Shaping a nanobody against a RelE/ParE family toxin

A tyrosine on a beta strand, lying near a helix lined with arginines and valines, marks this site on a type II toxin-antitoxin system RelE/ParE family toxin from Verrucomicrobiota. The binder is a nanobody that reaches the site with its CDR2 and CDR3 loops. Every complex described here is a model, and every binding outcome is a prediction drawn from such models, not a measurement.

The target, possibly one domain of the full protein: MFTMHSARKEQRELVRQLVYTVITRDMSTFNPDRFKSWIKETDARFRKVSLMLRFEIRDRVVYFRVKEIRSGRVVYEFETSTRVPFDDRDVIMSVEEGTPSLR

The starting nanobody: QVQLVESGGGSVQAGGSLRLSCAASGTTVSSKAMGWFRQAPGKEREGVAALIAELDVAYYADSVKGRFTVSLDNAKNTVYLQMNSLKPEDTALYYCAATDSSSIFFSRPKSYDYWGQGTQVTVSA

Computed backbone of the complex, before any changes:
């Protein structure tokens, strides 16, 4: 049985990794399919620690929100430092059975 | 009331170093996103570095990576910007900024709620 402190440490490390990637990665190298796959994989990791990842795209800048699953509280919000070569409509993701929307 | 006071600016020759300080009151620097911005005459304010101490994450603009380091001193409630290998292009008014919120957009001035008055850095050839 892990403690509350241990779960928080894992949550912090995943958020740290996402933030580091978002601020250092050249987002122009994505295409819609690779972006959706990366989002899906990243969200799956967050869900294992009771967090979820949401995003939206405005003016080719990706805005991320990390939320607590239980409360819906936004823990962190970030934007990318570079732009993707597509817009929000190109990366609409469907809700899977039993999985909350990534939006 | 959050107040941010920058200091440590001045004139230096190219290749020199300066250390800027941002002393905070009315907030705790280790629980906030803290950023450094700069504005040269006739240019828009640009993000230089940012720190989220809680996550142990630091952001640097490409133009300063490897030369500038952001850090903090919890005891003094102060954030620092160590600037090494300075270039004339680094000449600008440097601002410290902070935000209360979980909305942290490292390079965006609009993301920061509190601003210092700025400290001038001048690098001569």
């Amino acid at each position: 049985m892990f403690t509350m402190h241990s779960a928080r440490k894992e949550q912090r490390e995943l958020v740290r990794q996402l933030v580091y990637t978002v601020i250092t990665r050249d987002m122009s190298t994505f295409n819609p399919d690779r972006f959706k796959s990366w989002i899906k994989e990243t969200d799956a990791r967050f869900r294992k620690v009771s967090l979820m990842l949401r995003f939206e795209i405005r003016d080719r800048v990706v805005y991320f929100r990390v939320k607590e699953i239980r409360s819906g509280r936004v823990v962190y919000e970030f934007e990318t430092s570079t732009r993707v070569p597509f817009d929000d409509r190109d990366v609409i993701m469907s809700v899977e059975e039993g999985t909350p929307s990534l939006r | 009331q959050v107040q941010l006071v920058e200091s440590g600016g001045g004139s230096v020759q190219a290749g020199g170093s300066l250390r800027l300080s941002c002393a905070a009151s009315g907030t705790t620097v280790s629980s906030k996103a803290m950023g450094w911005f700069r504005q040269a005459p006739g240019k828009e304010r640009e993000g230089v570095a940012a720190l989220i101490a809680e996550l142990d994450v630091a952001y640097y603009a490409d133009s300063v990576k490897g030369r500038f380091t952001v850090s903090l001193d919890n005891a003094k409630n102060t954030v620092y910007l160590q600037m090494n290998s300075l270039k004339p292009e680094d000449t600008a008014l440097y601002y410290c900024a902070a935000t209360d919120s979980s909305s942290i957009f490292f390079s965006r001035p609009k993301s920061y709620d509190y601003w210092g008055q700025g400290t001038q850095v001048t690098v001569s050839a």

Numbering runs sequentially along each chain and follows no antibody scheme. All replacements are in the nanobody, and each variant is compared with the parent sequence, meaning the best design so far.

What happens with Glu54Ser in CDR2 and Ile104Leu in CDR3? The variant ranks lower. In the parent sequence, Glu54 hydrogen-bonds to the target's Tyr76, while Ile104 rests against that ring and makes a backbone hydrogen bond with target Glu77. Serine may be too short to reach the tyrosine, but the variant has no reliable pose in which to check either replacement.

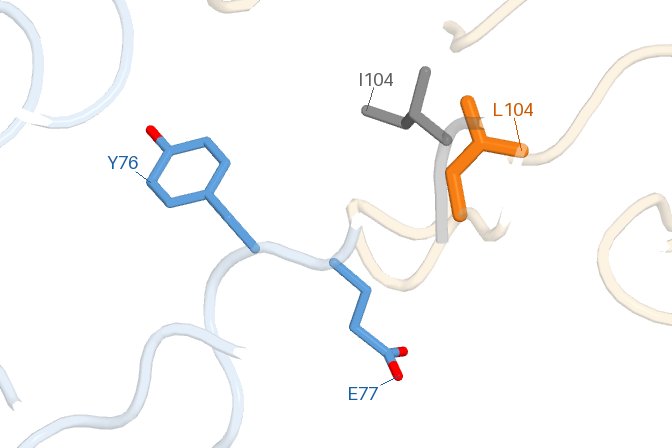
Ile104Leu beside target Tyr76 and Glu77, with the old side chain gray, the new one orange and target residues blue. Here and below, any dashes link polar atoms that lie close in one sampled model; only those that persist from model to model count as bonds in the text.

How do Leu55Asn and Ala58Tyr, both in CDR2, fare? They come out far behind in the prediction, with the binder's placement uncertain. Leu55 lies against the target's Val15 and Tyr76, whereas Ala58 only grazes target Ile23. A polar amide plausibly suits that greasy patch poorly, though the bulky new tyrosine could also be responsible.

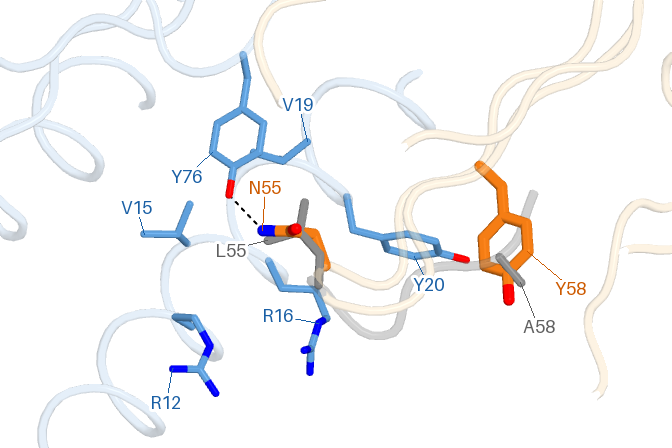
Leu55Asn and Ala58Tyr, with target residues including Val15, Val19 and Tyr76.

What about Glu54Gly together with Arg108Asp in CDR3? The pair is predicted to destabilize the complex greatly, and no dependable pose emerges. Glycine cannot supply the side-chain hydrogen bond to target Tyr76. Arg108 forms a salt bridge with target Glu79, so aspartate could turn an attraction into a repulsion. Either loss might matter.

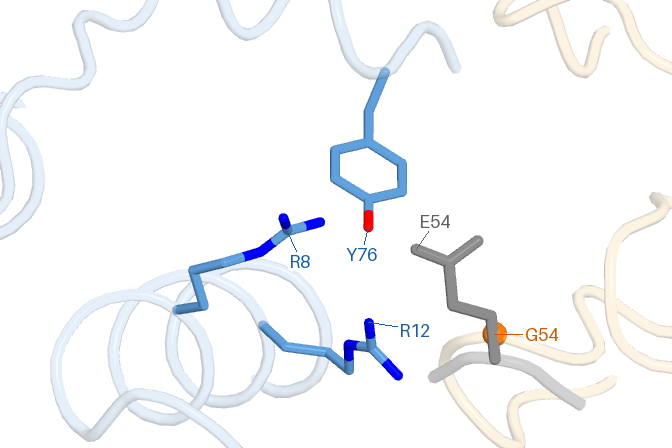
Glu54Gly with target Arg8, Arg12 and Tyr76.

Does Lys32Arg in CDR1 make a difference? The ranking is essentially unchanged. Neither side chain keeps up contact with the target, and the positive charge is conserved. Elsewhere, binder Glu54 settles against target Arg12 and binder Ser102 loses its backbone bond to target Glu77. The parent sequence stays.

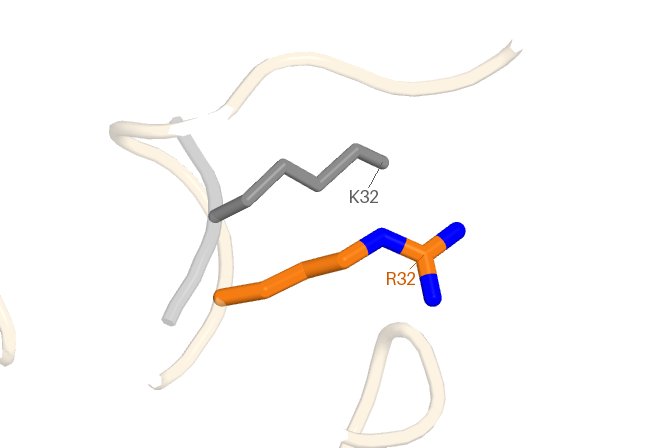
Lys32Arg, with no target residue near enough to draw.

What comes of Glu54Phe and Leu55Ile in CDR2? This variant falls behind in the prediction and cannot be placed with confidence. Phenylalanine lacks the carboxylate that bonds to target Tyr76. Isoleucine is as hydrophobic as leucine but branches closer to the backbone, which may change the fit against target Val15 and Tyr76.

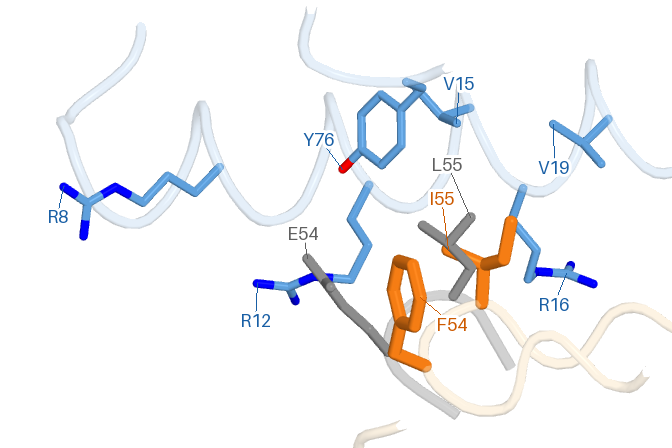
Leu55Ile and Glu54Phe, with target residues including Arg12, Val15 and Tyr76.

And Glu54Ile on its own? It ranks lower, again without a trustworthy pose. Here the cost belongs to a single position. An acid can accept a hydrogen bond from target Tyr76 and complement nearby target Arg12, and isoleucine can do neither. Losing that chemistry could also contribute to the earlier results with serine, glycine and phenylalanine.

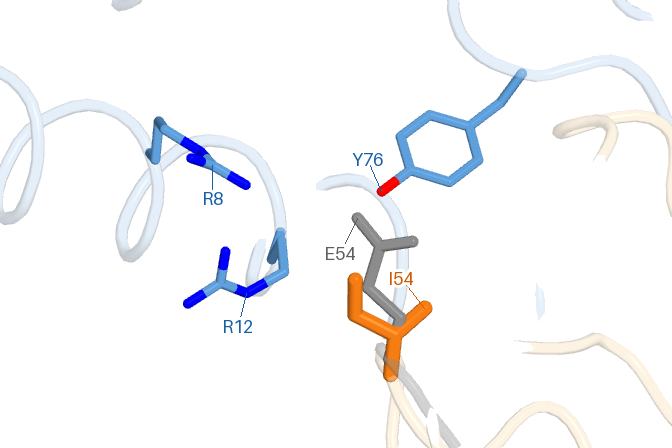
Glu54Ile with target Arg8, Arg12 and Tyr76.

How does the complex respond to Leu55Phe and Val57Leu in CDR2? Together they are predicted to stabilize it. Phe55 keeps leucine's contacts with target Val15 and Tyr76, extends to Arg12, Arg16 and Val19, and adds a backbone hydrogen bond to Arg16. Position 57 moves from target Arg16 and Val19 to Val19, Tyr20 and Ile23. In CDR3, Phe106 leaves target Ile23 for Phe78 and bonds through its backbone to target Glu79. Larger hydrophobic side chains seem to cover the helix better, although the credit cannot be divided. Both replacements enter the parent sequence.

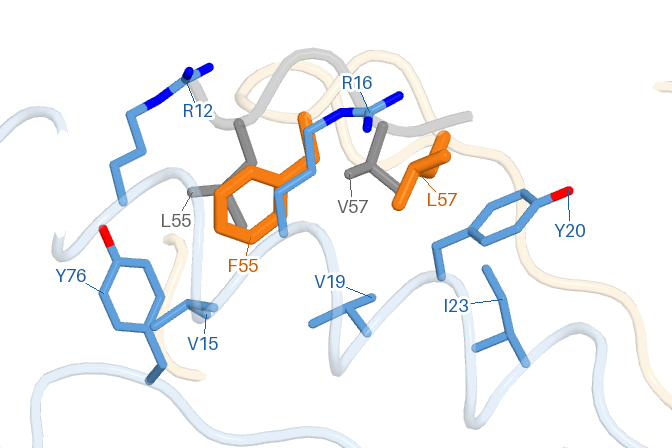
Leu55Phe and Val57Leu, with target residues including Val15, Arg16, Val19, Tyr20, Ile23 and Tyr76.

What does Asp56Gly do in CDR2? It comes out about level in the prediction. Neither residue has a lasting contact with the target in this setting. Neighboring Phe55 loses its packing on target Arg12 and its backbone bond to Arg16, at no evident net cost. The replacement is not carried forward at this step.

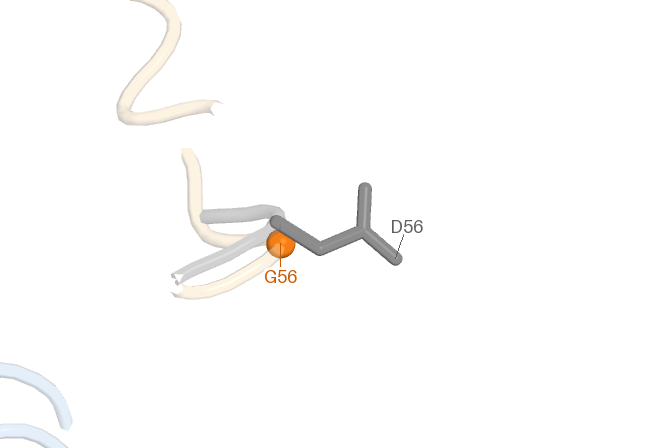
Asp56Gly, with no target residue close enough to show.

What is the effect of Ile104Gly in CDR3? It is predicted to stabilize the complex substantially. In the current parent sequence, Ile104 only brushes target Glu77 and Phe78, whereas Gly104 makes a backbone-to-backbone hydrogen bond with Glu77. Binder Ser103 now touches target Tyr76 and bonds to the backbone of Glu77, and binder Tyr59 bonds to the backbone of target Glu79. A few contacts go, including Phe105 against target Glu79. Removing the side chain probably lets the loop lie closer along the strand. Gly104 joins the parent sequence.

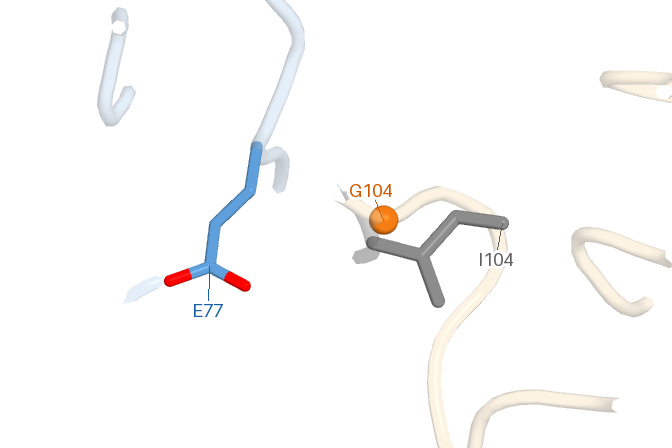
Ile104Gly next to target Glu77.

Where do Phe106Arg and Ser107Lys in CDR3 leave the design? They leave it far behind in the prediction. Phe106 and Ser107 both make backbone hydrogen bonds to target Glu79, and the serine also bonds to target Tyr63 and Glu79 through its hydroxyl. Arg106 merely leans on Glu79, and Lys107 on target Ser81. The binder shifts, parting Glu54 from target Tyr76. Positive charge near an acid apparently cannot make up for those precise hydrogen bonds.

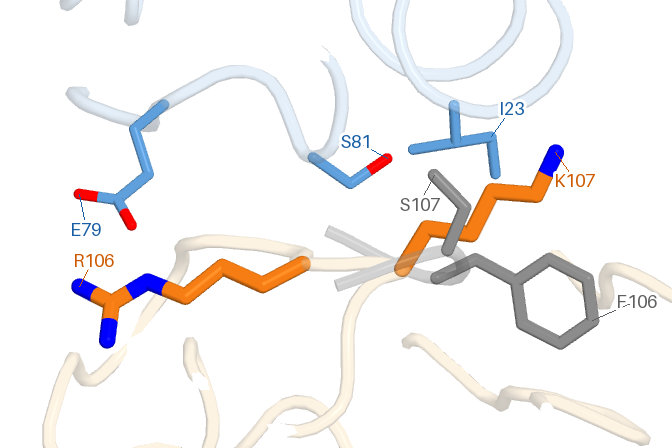
Ser107Lys and Phe106Arg with target Ile23, Glu79 and Ser81, the old binder laid onto the new pose.

How does Phe106Val perform alone? It ranks much lower. Valine retains the backbone hydrogen bond to target Glu79, yet the pose moves: binder Glu54 loses target Tyr76, and binder Tyr59 loses its bond to the Glu79 backbone. The local contacts do not explain so large a drop. Perhaps the aromatic ring supports the loop's shape in a way that neither valine nor arginine can.

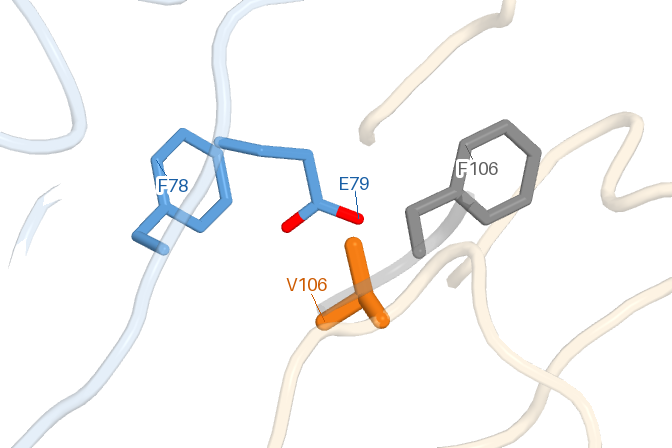
Phe106Val beside target Phe78 and Glu79.

What follows from Phe55Tyr and Tyr59Ile in CDR2? The prediction puts this variant far behind and settles on no clear pose. Phe55 sits between the target's helix and Tyr76, where an added hydroxyl may be hard to accommodate. Tyr59 touches target Ile23 and Glu79 and bonds to the latter's backbone, a bond that an isoleucine side chain cannot make. The two effects are not separated here.

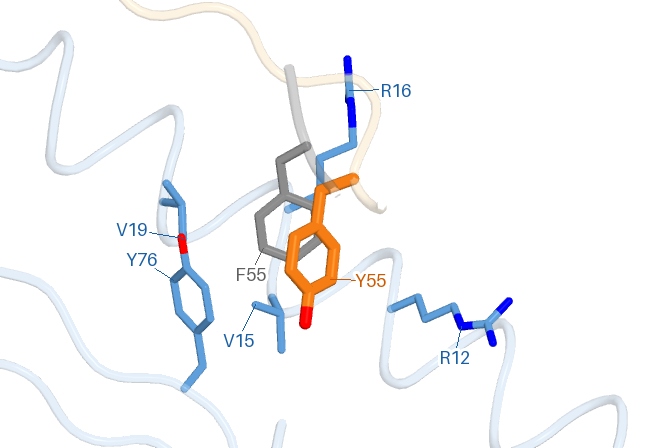
Phe55Tyr among target Arg12, Val15, Arg16, Val19 and Tyr76.

What do Ser102Thr and Gly104Ala bring to CDR3? They are predicted to destabilize the complex. Serine and threonine alike only skim target Val75 and Tyr76. Ala104, however, lacks glycine's backbone bond to target Glu77, and binder Tyr59 loses its bond to target Glu79, despite some new packing elsewhere. Even a methyl group may hold the loop off the strand, consistent with glycine's advantage over isoleucine, though the threonine could contribute.

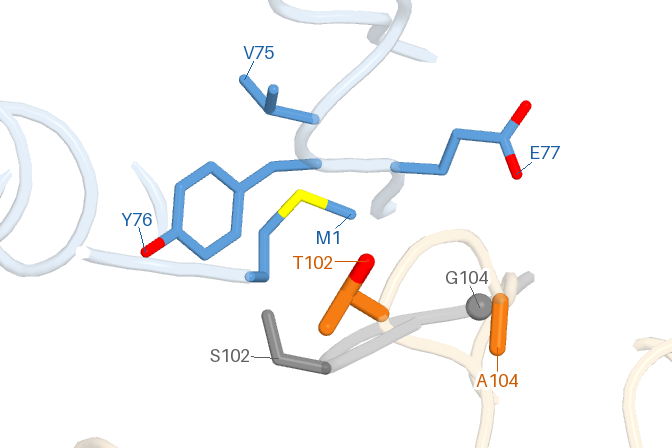
Gly104Ala and Ser102Thr, with target residues including Val75, Tyr76 and Glu77.

What happens when Tyr59Phe removes a hydroxyl from CDR2? The variant ranks far lower. The ring still meets target Ile23, but both the packing and the hydrogen bond at target Glu79 disappear. The binder moves, and Ser107 loses its bond to target Tyr63. This suggests that the hydroxyl fixes the binder's position on the strand, which also fits the result with isoleucine here.

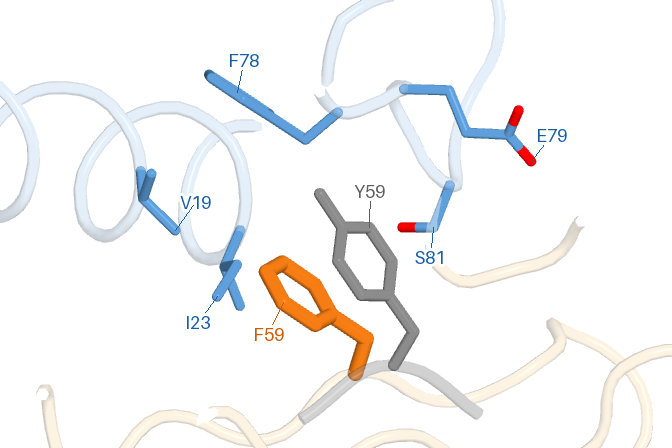
Tyr59Phe with target Val19, Ile23, Phe78, Glu79 and Ser81.

How does Phe55Tyr fare alongside Arg108Tyr? A large destabilization is predicted, and the pose is unresolved. By now Arg108 lies on target Tyr63 and forms a salt bridge with target Glu56, though it is also near the like charges of target Arg58 and Arg65. Tyrosine would remove both attraction and repulsion. Both variants containing Tyr55 do badly, which casts suspicion on its hydroxyl, but neither tests it alone.

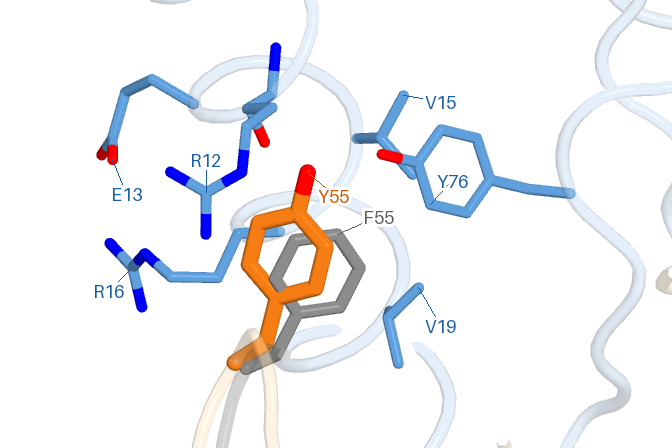
Phe55Tyr laid onto the earlier design's pose, with target residues including Arg12, Val15, Arg16 and Tyr76.

What results from Asp56Gly in CDR2 combined with Asp113Lys in CDR3? The combination comes out ahead in the prediction. Neither position touches the target steadily before or after, and the only added contact is binder Phe106 against target Glu79, so the contacts leave the gain largely unexplained. A more positive overall charge or altered loop shape might help. Asp56Gly alone was neutral, but in an earlier parent sequence, so Lys113 cannot take sole credit. Both replacements are kept.

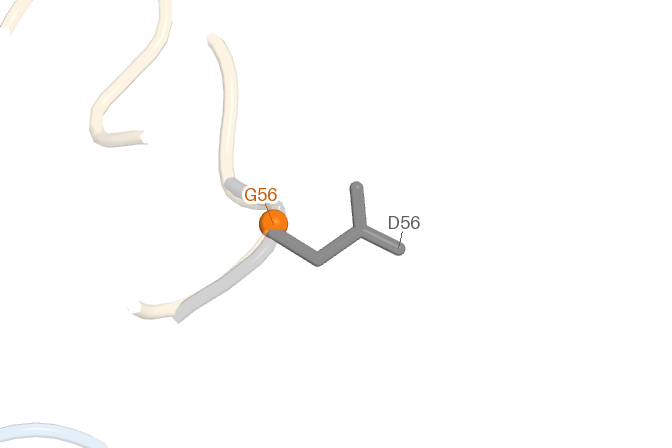
Asp56Gly, with no target residue within drawing range.

What do Glu54Gly and Phe55Ile do to CDR2's hold on the target? They are predicted to destabilize the complex severely. Glu54 packs against target Arg12 and Tyr76, with a salt bridge to the first and a hydrogen bond to the second; glycine hardly reaches Arg12. Ile55 keeps target Arg12, Arg16 and Val19 but loses Val15 and Tyr76. Both positions thus let go of the tyrosine, and new packing by binder Ile52, Leu57 and Tyr59 apparently does not compensate.

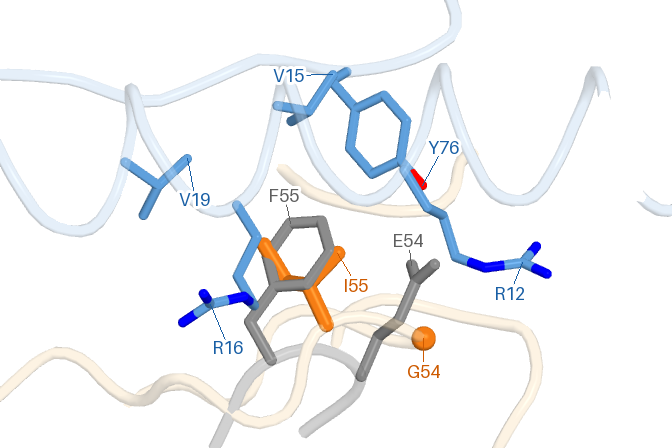
Phe55Ile and Glu54Gly with target Arg12, Val15, Arg16, Val19 and Tyr76.

The best design overall carries Leu55Phe, Asp56Gly, Val57Leu, Ile104Gly and Asp113Lys. It ranks far higher than the starting nanobody, and its interface is modeled with confidence.

Its sequence: QVQLVESGGGSVQAGGSLRLSCAASGTTVSSKAMGWFRQAPGKEREGVAALIAEFGLAYYADSVKGRFTVSLDNAKNTVYLQMNSLKPEDTALYYCAATDSSSGFFSRPKSYKYWGQGTQVTVSA

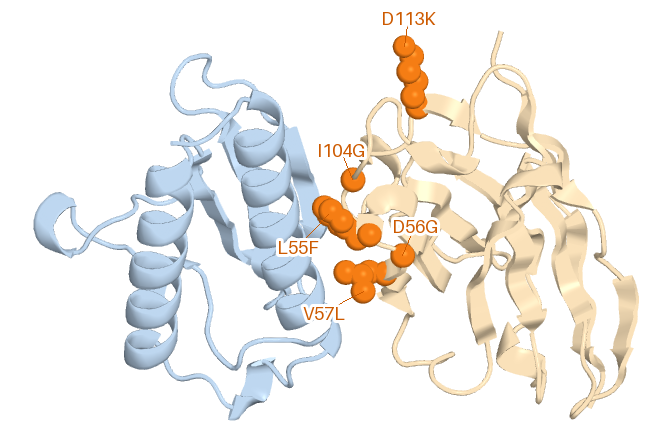
The final complex, with the target pale blue, the binder pale orange and side chains that differ from the start as orange spheres.

On the helix side of this target, the predictions favor an acid followed by large hydrophobic residues in CDR2. Binder Glu54 pairs with target Arg12 and Tyr76, Phe55 spans the helix and that tyrosine, and Leu57 covers target Val19 and Tyr20. Position 59 favors tyrosine, whose ring meets target Ile23 while its hydroxyl reaches the Glu79 backbone.

Along the strand, they favor a close-fitting CDR3 rich in hydrogen bonds. Binder Ser103 and Gly104 bond to the backbone of target Glu77, Phe106 and Ser107 hold target Glu79, and Ser107 and Arg108 meet target Tyr63. Binder Phe105, never varied, spreads over target Tyr63, Phe64, Arg65, Glu77 and Phe78. Gly56 and Lys113 are favored together without direct contact.

The clearest things to avoid, by these predictions, are losing the acid at binder position 54, the hydroxyl at 59 or the ring at 106, and putting a bulky side chain at 104. Polar or beta-branched residues at 55, alanine at 104, lysine at 107 and replacing Arg108 also look unfavorable, although that evidence comes only from paired replacements.